The target is the bacterial bifunctional protein PyrR.

Target sequence: MSDVLLDPPAIALCLRRIATEIIERGNVRALVDGTARQPPILVAVRRGGEALAKRIGALAVEAGSPALPFGVVDITLYRDDAATALANARIGPSHIPISVDGRRVVLVDDVLHTGRTIRAAVDAVLDYGRPSVIELAVLVDRGGRELPIQADYVGRTVDVPRGSRVEVMVKRTGPRQEDEEPWALIIPPAGEPNREAAPPAEEPR

Starting binder: GYTLEELQAMFEAFRKQLNYYAERYIAMVKSGKAPPHVMWAVLEAFKRYLHNVDMLYDMIEEKKREQQ

Folding the sequences together gives this model.
């Protein structure tokens, strides 16, 4: 059964809450440790996390935070889209523009499912140094964990029917990456069982 | 390769197609009446256009940096 889990206004409220929680948890840490407040580094998991992380960063600034440094990790190092000229474009690698040593890193992704994507993202961050902590923010936690991984900040937790998945579907409303109208949808399984098997090499569409 | 203006024109054309398939899928979800195989085909088209829009975004941003 297809359904709208979160429409664009609901997502905006989720992101504002997540931004506030990130700020508040940082304030509590500074008080406990007796240290100066330091904004976290937001690190988006490409692609689904990029626009969300940018929006969270903007909302944090709106709420009084200093600007949050922004980075990306790309755990899909290979793009096998050989069928189009666009597939030959250089795909930006993971990039975190400042040291993560001793820093609080908040990974941002759209949907948490098995945890395998997040485990790979953690490994990618650790190639940049030794953060004091890595936290995780996701828009949707749909369950189905295969690893002991949980998010620290969650927009919506949902039980998804067997075989269904959650997709964050976006309309692009302008030229900037954060110019989006996102919808979180529950998508039923395809109607044909053998279509879930990996087919032979395919022509691109 | 492509000029910045050519990439921007391609981006806008693909963005329109992306939005068309997104709107179509969302409408089918809200109606509850579309056959599953049609919904699957529209979703796959959406995903292909999303991939291309994201690639063009990266190419445009790289071209802008080259011109600075």
């Amino acid at each position: 059964m297809s359904d709208v889990l979160l429409d664009p206004p609901a997502i905006a409220l989720c992101l504002r809450r997540i931004a506030t929680e990130i700020i508040e948890r940082g304030n509590v840490r500074a008080l406990v440790d007796g240290t100066a407040r330091q904004p976290p580094i937001l690190v988006a998991v490409r692609r689904g996390g990029e626009a969300l992380a940018k929006r969270i960063g903007a909302l944090a600034v709106e709420a009084g935070s200093p600007a949050l440094p922004f980075g990306v990790v790309d755990i899909t190092l290979y793009r096998d889209d050989a069928a189009t000229a666009l597939a030959n474009a250089r795909i930006g690698p993971s990039h975190i523009p400042i040291s993560v040593d001793g820093r609080r890193v908040v990974l941002v992704d759209d949907v948490l499912h098995t945890g395998r994507t997040i485990r790979a993202a953690v490994d990618a961050v650790l190639d940049y140094g030794r953060p004091s902590v890595i936290e995780l923010a996701v828009l949707v936690d749909r369950g189905g964990r295969e690893l002991p991984i949980q998010a620290d900040y969650v927009g919506r937790t949902v039980d998804v029917p067997r075989g269904s998945r959650v997709e964050v579907m976006v309309k692009r409303t302008g030229p900037r990456q954060e110019d989006e109208e996102p919808w979180a949808l529950i998508i039923p399984p395809a109607g044909e069982p053998n279509r879930e098997a990996a087919p032979p090499a395919e022509e691109p569409r | 390769g492509y000029t910045l203006e050519e990439l921007q024109a391609m981006f806008e054309a693909f963005r329109k197609q992306l939005n068309y398939y997104a709107e179509r899928y969302i409408a089918m979800v809200k109606s509850g009446k579309a056959p599953p195989h049609v919904m699957w085909a529209v979703l796959e088209a959406f995903k292909r256009y999303l991939h291309n829009v994201d690639m063009l975004y990266d190419m445009i941003e790289e071209k802008k940096r080259e011109q600075q």

All structures and outcomes here come from computational predictions, not measurements.

Where does Arg15→Pro + Leu18→Val stand against the incumbent, the best design so far and initially the starting binder?

Result: Far behind in predicted binding. Both original residues pack against target Arg172, with Arg15 also hydrogen-bonding to its backbone, and the variant cannot be placed reliably. Proline probably disrupts the first helix, though valine may share the blame.

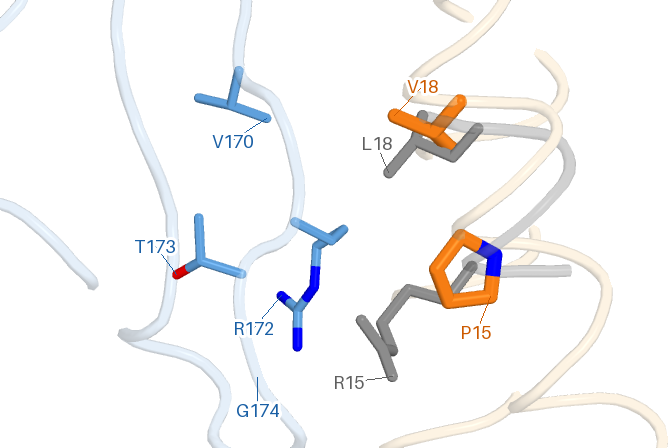
Arg15→Pro + Leu18→Val near target Arg172, with old side chains gray, new ones orange and target residues blue. These views use one predicted model apiece and draw its polar contacts as dashes; the text follows the consensus of the predictions, so the two can differ.

Is it correct that Met59→Ala outperforms the incumbent?

Result: Incorrect; predicted binding is on par, and the incumbent stays. The binder shifts, but neither side chain at this second-helix position holds a steady target contact.

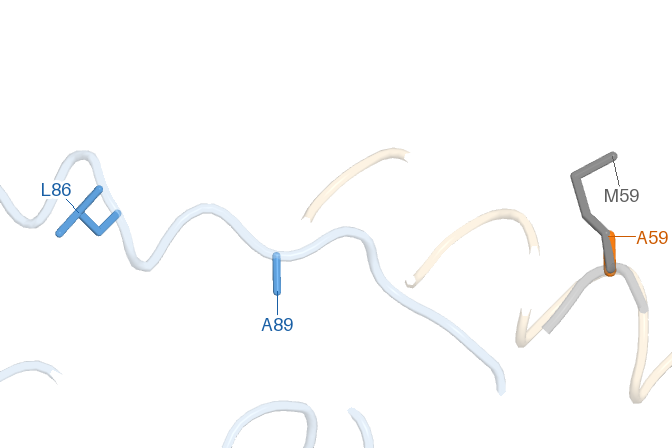
Met59→Ala near target Leu86 and Ala89.

How does Phe14→Leu + Glu23→Gln + Met55→Ile change binding?

Result: It sharply erodes predicted binding, leaving no dependable pose. Neutral glutamine cannot keep Glu23's salt bridge to target Lys171. Phe14 and Met55 have little target contact, but might support the binder's fold.

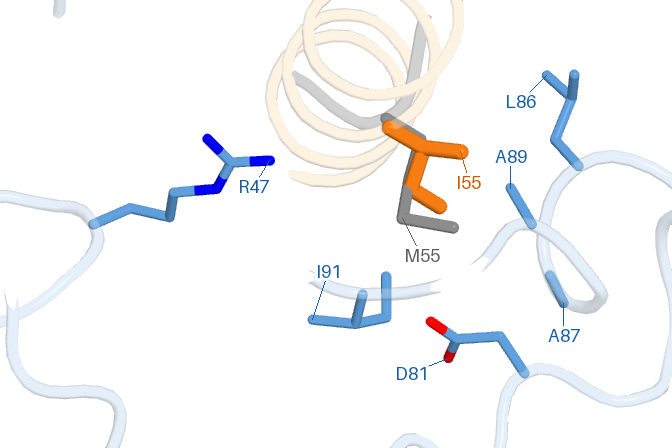
Met55→Ile, overlaid on the earlier pose, near target Arg47 and Ile91.

Where does Arg15→Gln + Leu50→Tyr + His51→Phe stand relative to the incumbent?

Result: Far behind in predicted binding, with its placement uncertain. Losing Arg15's hydrogen bond to the target Arg172 backbone may matter, as may crowding from larger rings on the second helix.

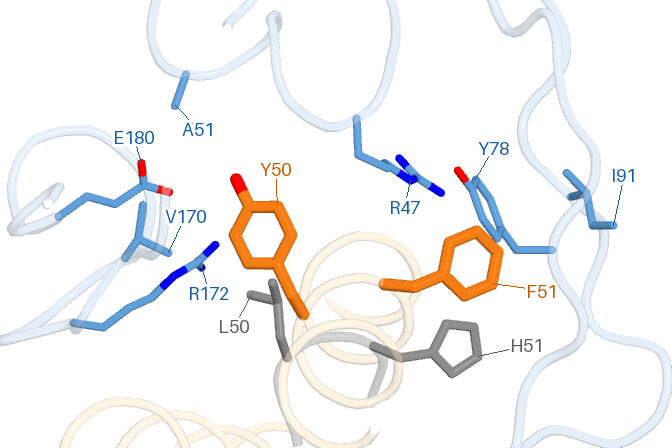
Leu50→Tyr + His51→Phe near target Arg47, Val170 and Arg172.

Is it correct that His37→Ala beats the incumbent?

Result: Incorrect; the two are predicted to bind similarly, and histidine stays. Neither residue, early in the second helix, steadily touches the target, although the pose moves and binder Lys47 loses its salt bridge to target Glu167.

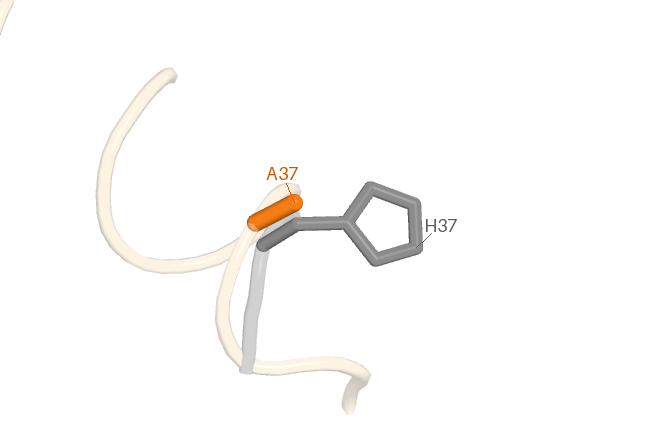
His37→Ala, with no target residue close enough to draw.

What does Lys30→Leu do to binding?

Result: It greatly weakens predicted binding, and no reliable pose emerges. Lys30, late in the first helix, lies against target Trp183. A long, positively charged side chain may suit that aromatic ring better than branched leucine.

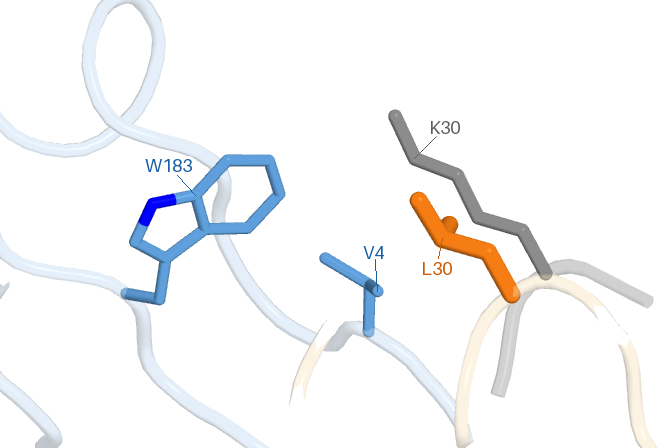
Lys30→Leu near target Val4 and Trp183.

Where does Gly32→Arg + Leu43→Tyr + Glu44→Gln rank against the incumbent?

Result: Ahead in predicted binding, and all three mutations carry forward. Leu43 rests on target Ile187; in the shifted pose, tyrosine packs against target Glu167 and Met169 and hydrogen-bonds to the glutamate. In the binder's loop, Arg32 adds contacts with target Met1 and Ser2 and a salt bridge to Asp3. Position 44 makes no steady contact either way, so the other two are likelier contributors.

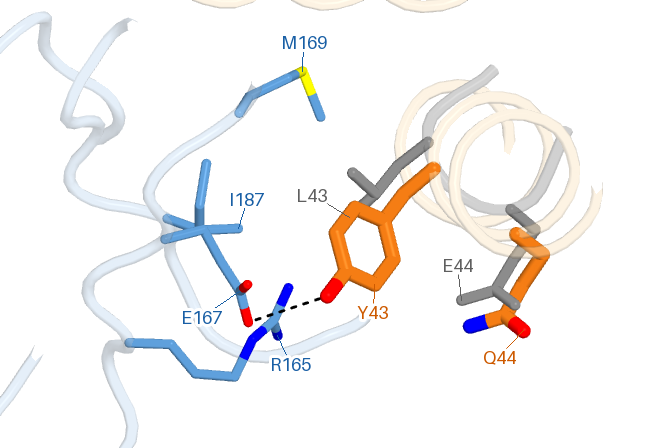
Leu43→Tyr + Glu44→Gln near target Glu167, Met169 and Ile187.

Is it correct that Phe11→Tyr + Asn19→Gln + Arg32→Leu outperforms the incumbent?

Result: Incorrect; it is predicted to underperform badly, with no trustworthy pose. Leucine cannot form Arg32's salt bridge to target Asp3. The other mutations may disturb Phe11's packing on target Pro175 and Asn19's hydrogen bond to the target Arg172 backbone.

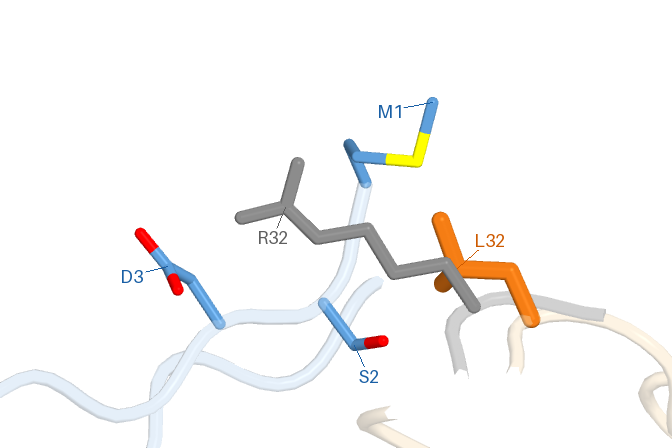
Arg32→Leu, overlaid on the earlier pose, near target Met1, Ser2 and Asp3.

How does Tyr25→Met + Val53→Arg affect binding?

Result: It severely erodes predicted binding. Met25 keeps tyrosine's contacts with target Met169 and Ile187 but loses Leu185. Where Val53 packs against target Arg172, arginine brings like charges together. Repulsion may help explain why the binder shifts and its Phe11 and Arg15 lose interactions with that residue.

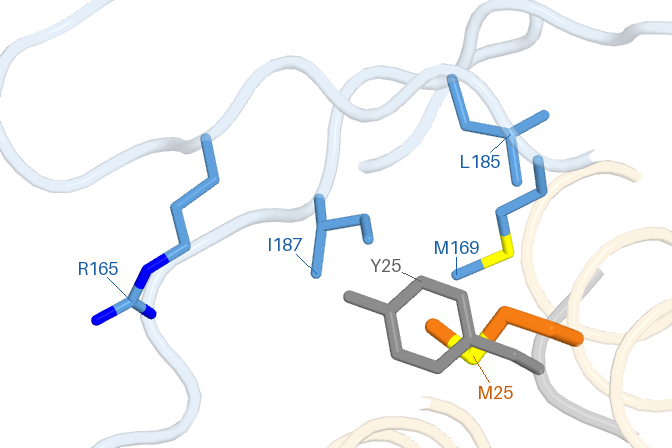
Tyr25→Met near target Met169, Leu185 and Ile187.

Where does Arg48→Tyr + Leu50→Lys stand relative to the incumbent?

Result: Ahead in predicted binding, making it the new incumbent. Position 50, on the second helix, trades packing on target Arg47 for Val170, while position 48 has no steady contact before or after. Binder Lys47 also regains its salt bridge to target Glu167. Lysine's longer reach may help, but neither mutation is tested alone.

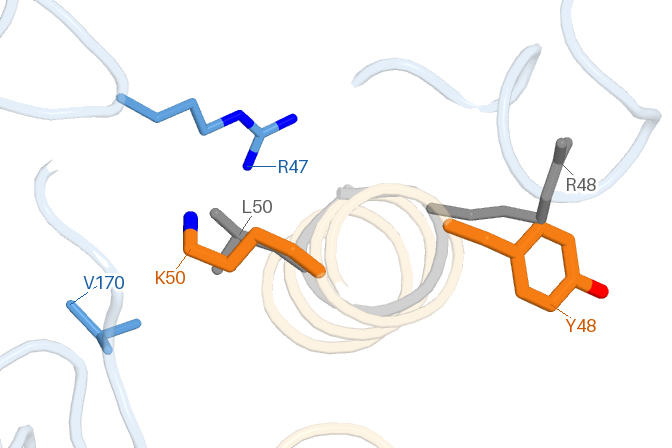
Arg48→Tyr + Leu50→Lys near target Arg47 and Val170.

Is it correct that Ile26→Phe + Trp40→Val + Asp54→Glu improves on the incumbent?

Result: Incorrect; predicted binding is far poorer and the pose unresolved. In the incumbent, Ile26 meets target Trp183, Trp40 meets target Arg165 and Ala190, and Asp54 shares a backbone hydrogen bond with target Arg47. Changing side-chain size could spoil any of these fits.

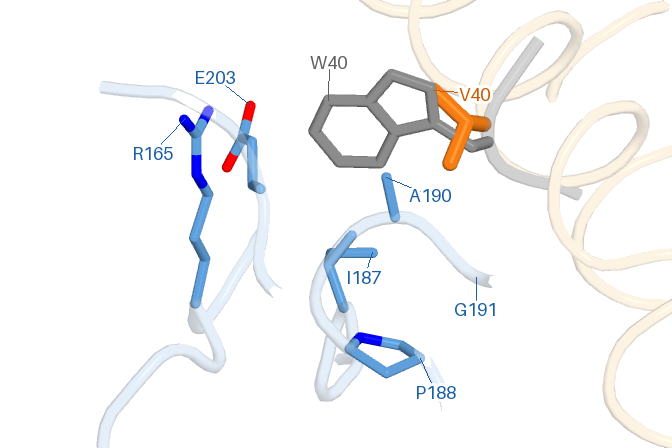
Trp40→Val, overlaid on the earlier pose, near target Arg165, Ile187 and Ala190.

How does His37→Ala change binding in the current incumbent?

Result: It leaves predicted binding about as is, and is not kept. Histidine only grazes target Gly191, so alanine seems to give up little, despite some lost packing elsewhere.

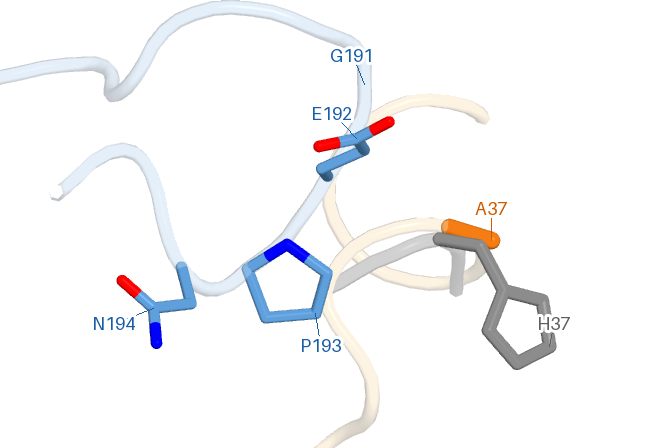
His37→Ala near target Gly191 and Glu192.

Where does Leu18→Phe rank against the incumbent?

Result: Far behind in predicted binding. The ring keeps leucine's contact with target Arg172 and adds Val170 and Lys171, but binder Ala22 loses target Met169 and binder Lys50 loses target Val170. Extra bulk on the first helix may displace its neighbors.

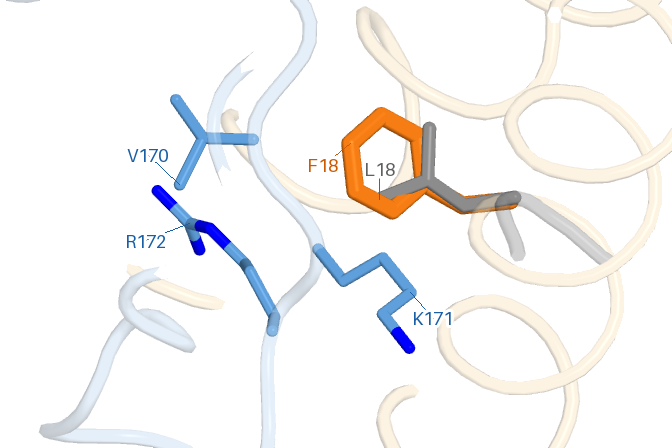
Leu18→Phe near target Val170, Lys171 and Arg172.

Is it correct that Ala22→Phe + Trp40→Arg outperforms the incumbent?

Result: Incorrect; it is predicted to underperform. Phe22 adds target Val170 and Trp183 to alanine's contacts, but binder Leu18, Glu23 and Lys30 lose packing, which suggests crowding. Arg40 merely brushes target Ala190, where tryptophan packs against it.

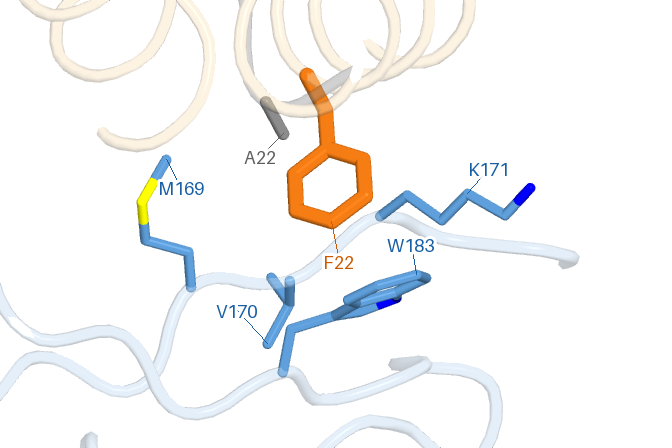
Ala22→Phe near target Met169, Lys171 and Trp183.

What does Arg32→Ala + Asp58→Glu do to binding?

Result: It strongly erodes predicted binding. Asp58, on the second helix, forms salt bridges with target Arg46 and Arg47, whereas the longer glutamate holds only Arg46. Binder Arg32 now just skims target Ser2, so position 58 is the likelier cause.

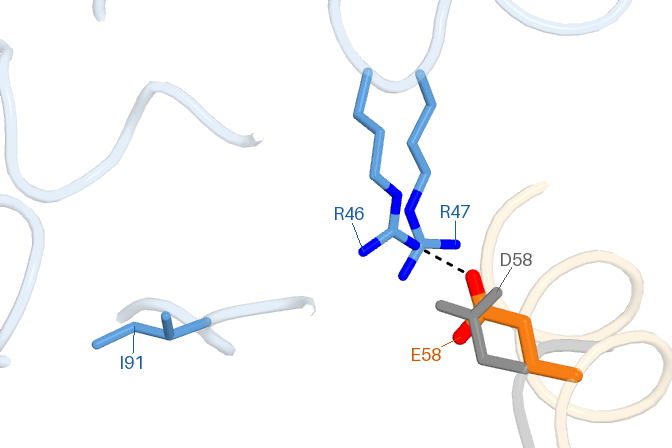
Asp58→Glu near target Arg46, Arg47 and Ile91.

Where does Tyr43→Phe + Asp58→Met + Met59→Phe stand against the incumbent?

Result: Far behind in predicted binding, without a credible pose. The variant removes both the hydroxyl that bonds to target Glu167 and the charge that pairs with target Arg46 and Arg47. Replacing Met59, now resting on target Leu86 and Ala89, may add to the cost.

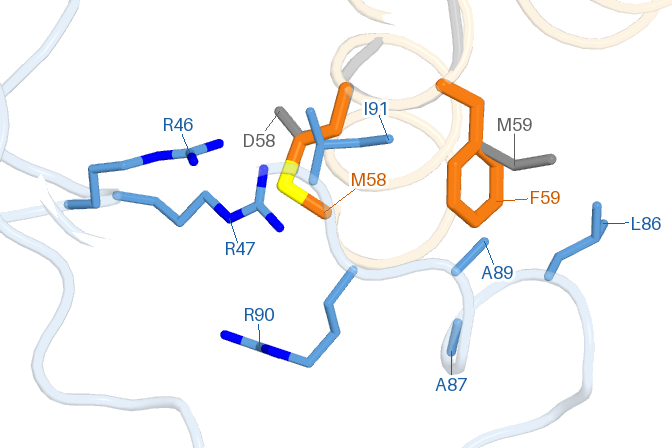
Asp58→Met + Met59→Phe, overlaid on the earlier pose, near target Arg46, Arg47 and Leu86.

Is it correct that Asn19→Thr + Tyr43→Leu + Phe46→Ala beats the incumbent?

Result: Incorrect; predicted binding is much weaker. The binder adopts a different pose, with Ala46 against target Leu77 and Thr19 making no steady contact. Losing hydrogen bonds to target Arg172 and Glu167, plus aromatic packing on Met169, plausibly unseats it.

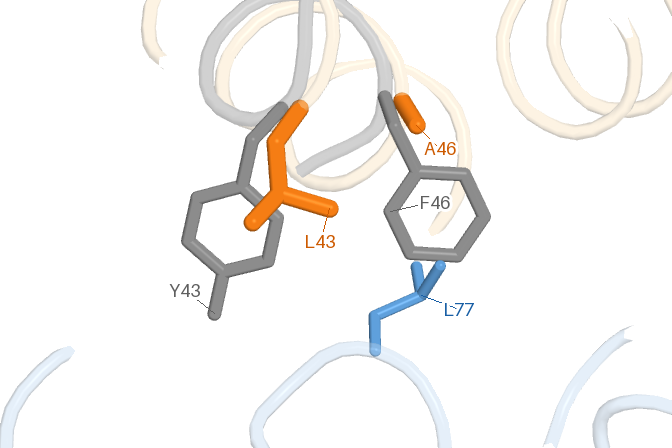
Tyr43→Leu + Phe46→Ala near target Leu77, with the old binder overlaid on the new pose.

How does Phe46→Tyr change binding?

Result: It boosts predicted binding and is kept. The second-helix ring stops packing on target Glu167 but stays on Met169 and gains a hydrogen bond to the Val170 backbone. The added hydroxyl probably accounts for the improvement.

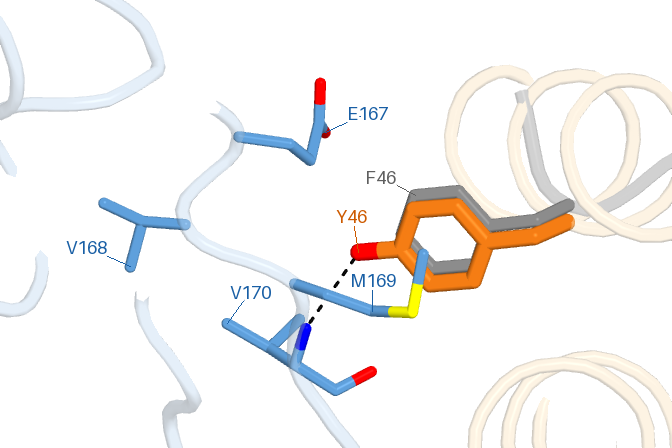
Phe46→Tyr near target Glu167, Met169 and Val170.

The best design carries Gly32→Arg + Leu43→Tyr + Glu44→Gln + Phe46→Tyr + Arg48→Tyr + Leu50→Lys. Its interface is confidently modelled, and it is predicted to bind far better than the starting binder.

Final sequence: GYTLEELQAMFEAFRKQLNYYAERYIAMVKSRKAPPHVMWAVYQAYKYYKHNVDMLYDMIEEKKREQQ

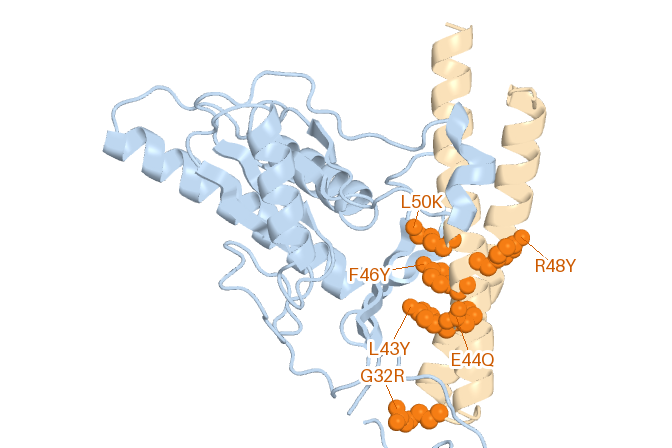
The final complex, with the target pale blue, the binder pale orange and mutated side chains as orange spheres.

The predictions favor tyrosines at binder positions 25, 43 and 46 around target Met169, the last two hydrogen-bonding to target Glu167 and the Val170 backbone. Around target Arg172 they favor the binder's Arg15 and Asn19 for backbone hydrogen bonds, and its Phe11, Leu18 and Val53 for hydrophobic packing. Binder Lys30 suits target Trp183, and binder Lys50 reaches target Val170. Charges are best paired: binder Glu23 with target Lys171, binder Lys47 with target Glu167, and binder Asp58 with target Arg46 and Arg47.

Single mutations support the binder's Leu18 over phenylalanine, Lys30 over leucine and Tyr46 over phenylalanine, while position 37 tolerates alanine. Less directly, the predictions favor avoiding proline at 15, bulk at 22, replacement of Trp40, positive charge at 53, and a longer or uncharged side chain at 58.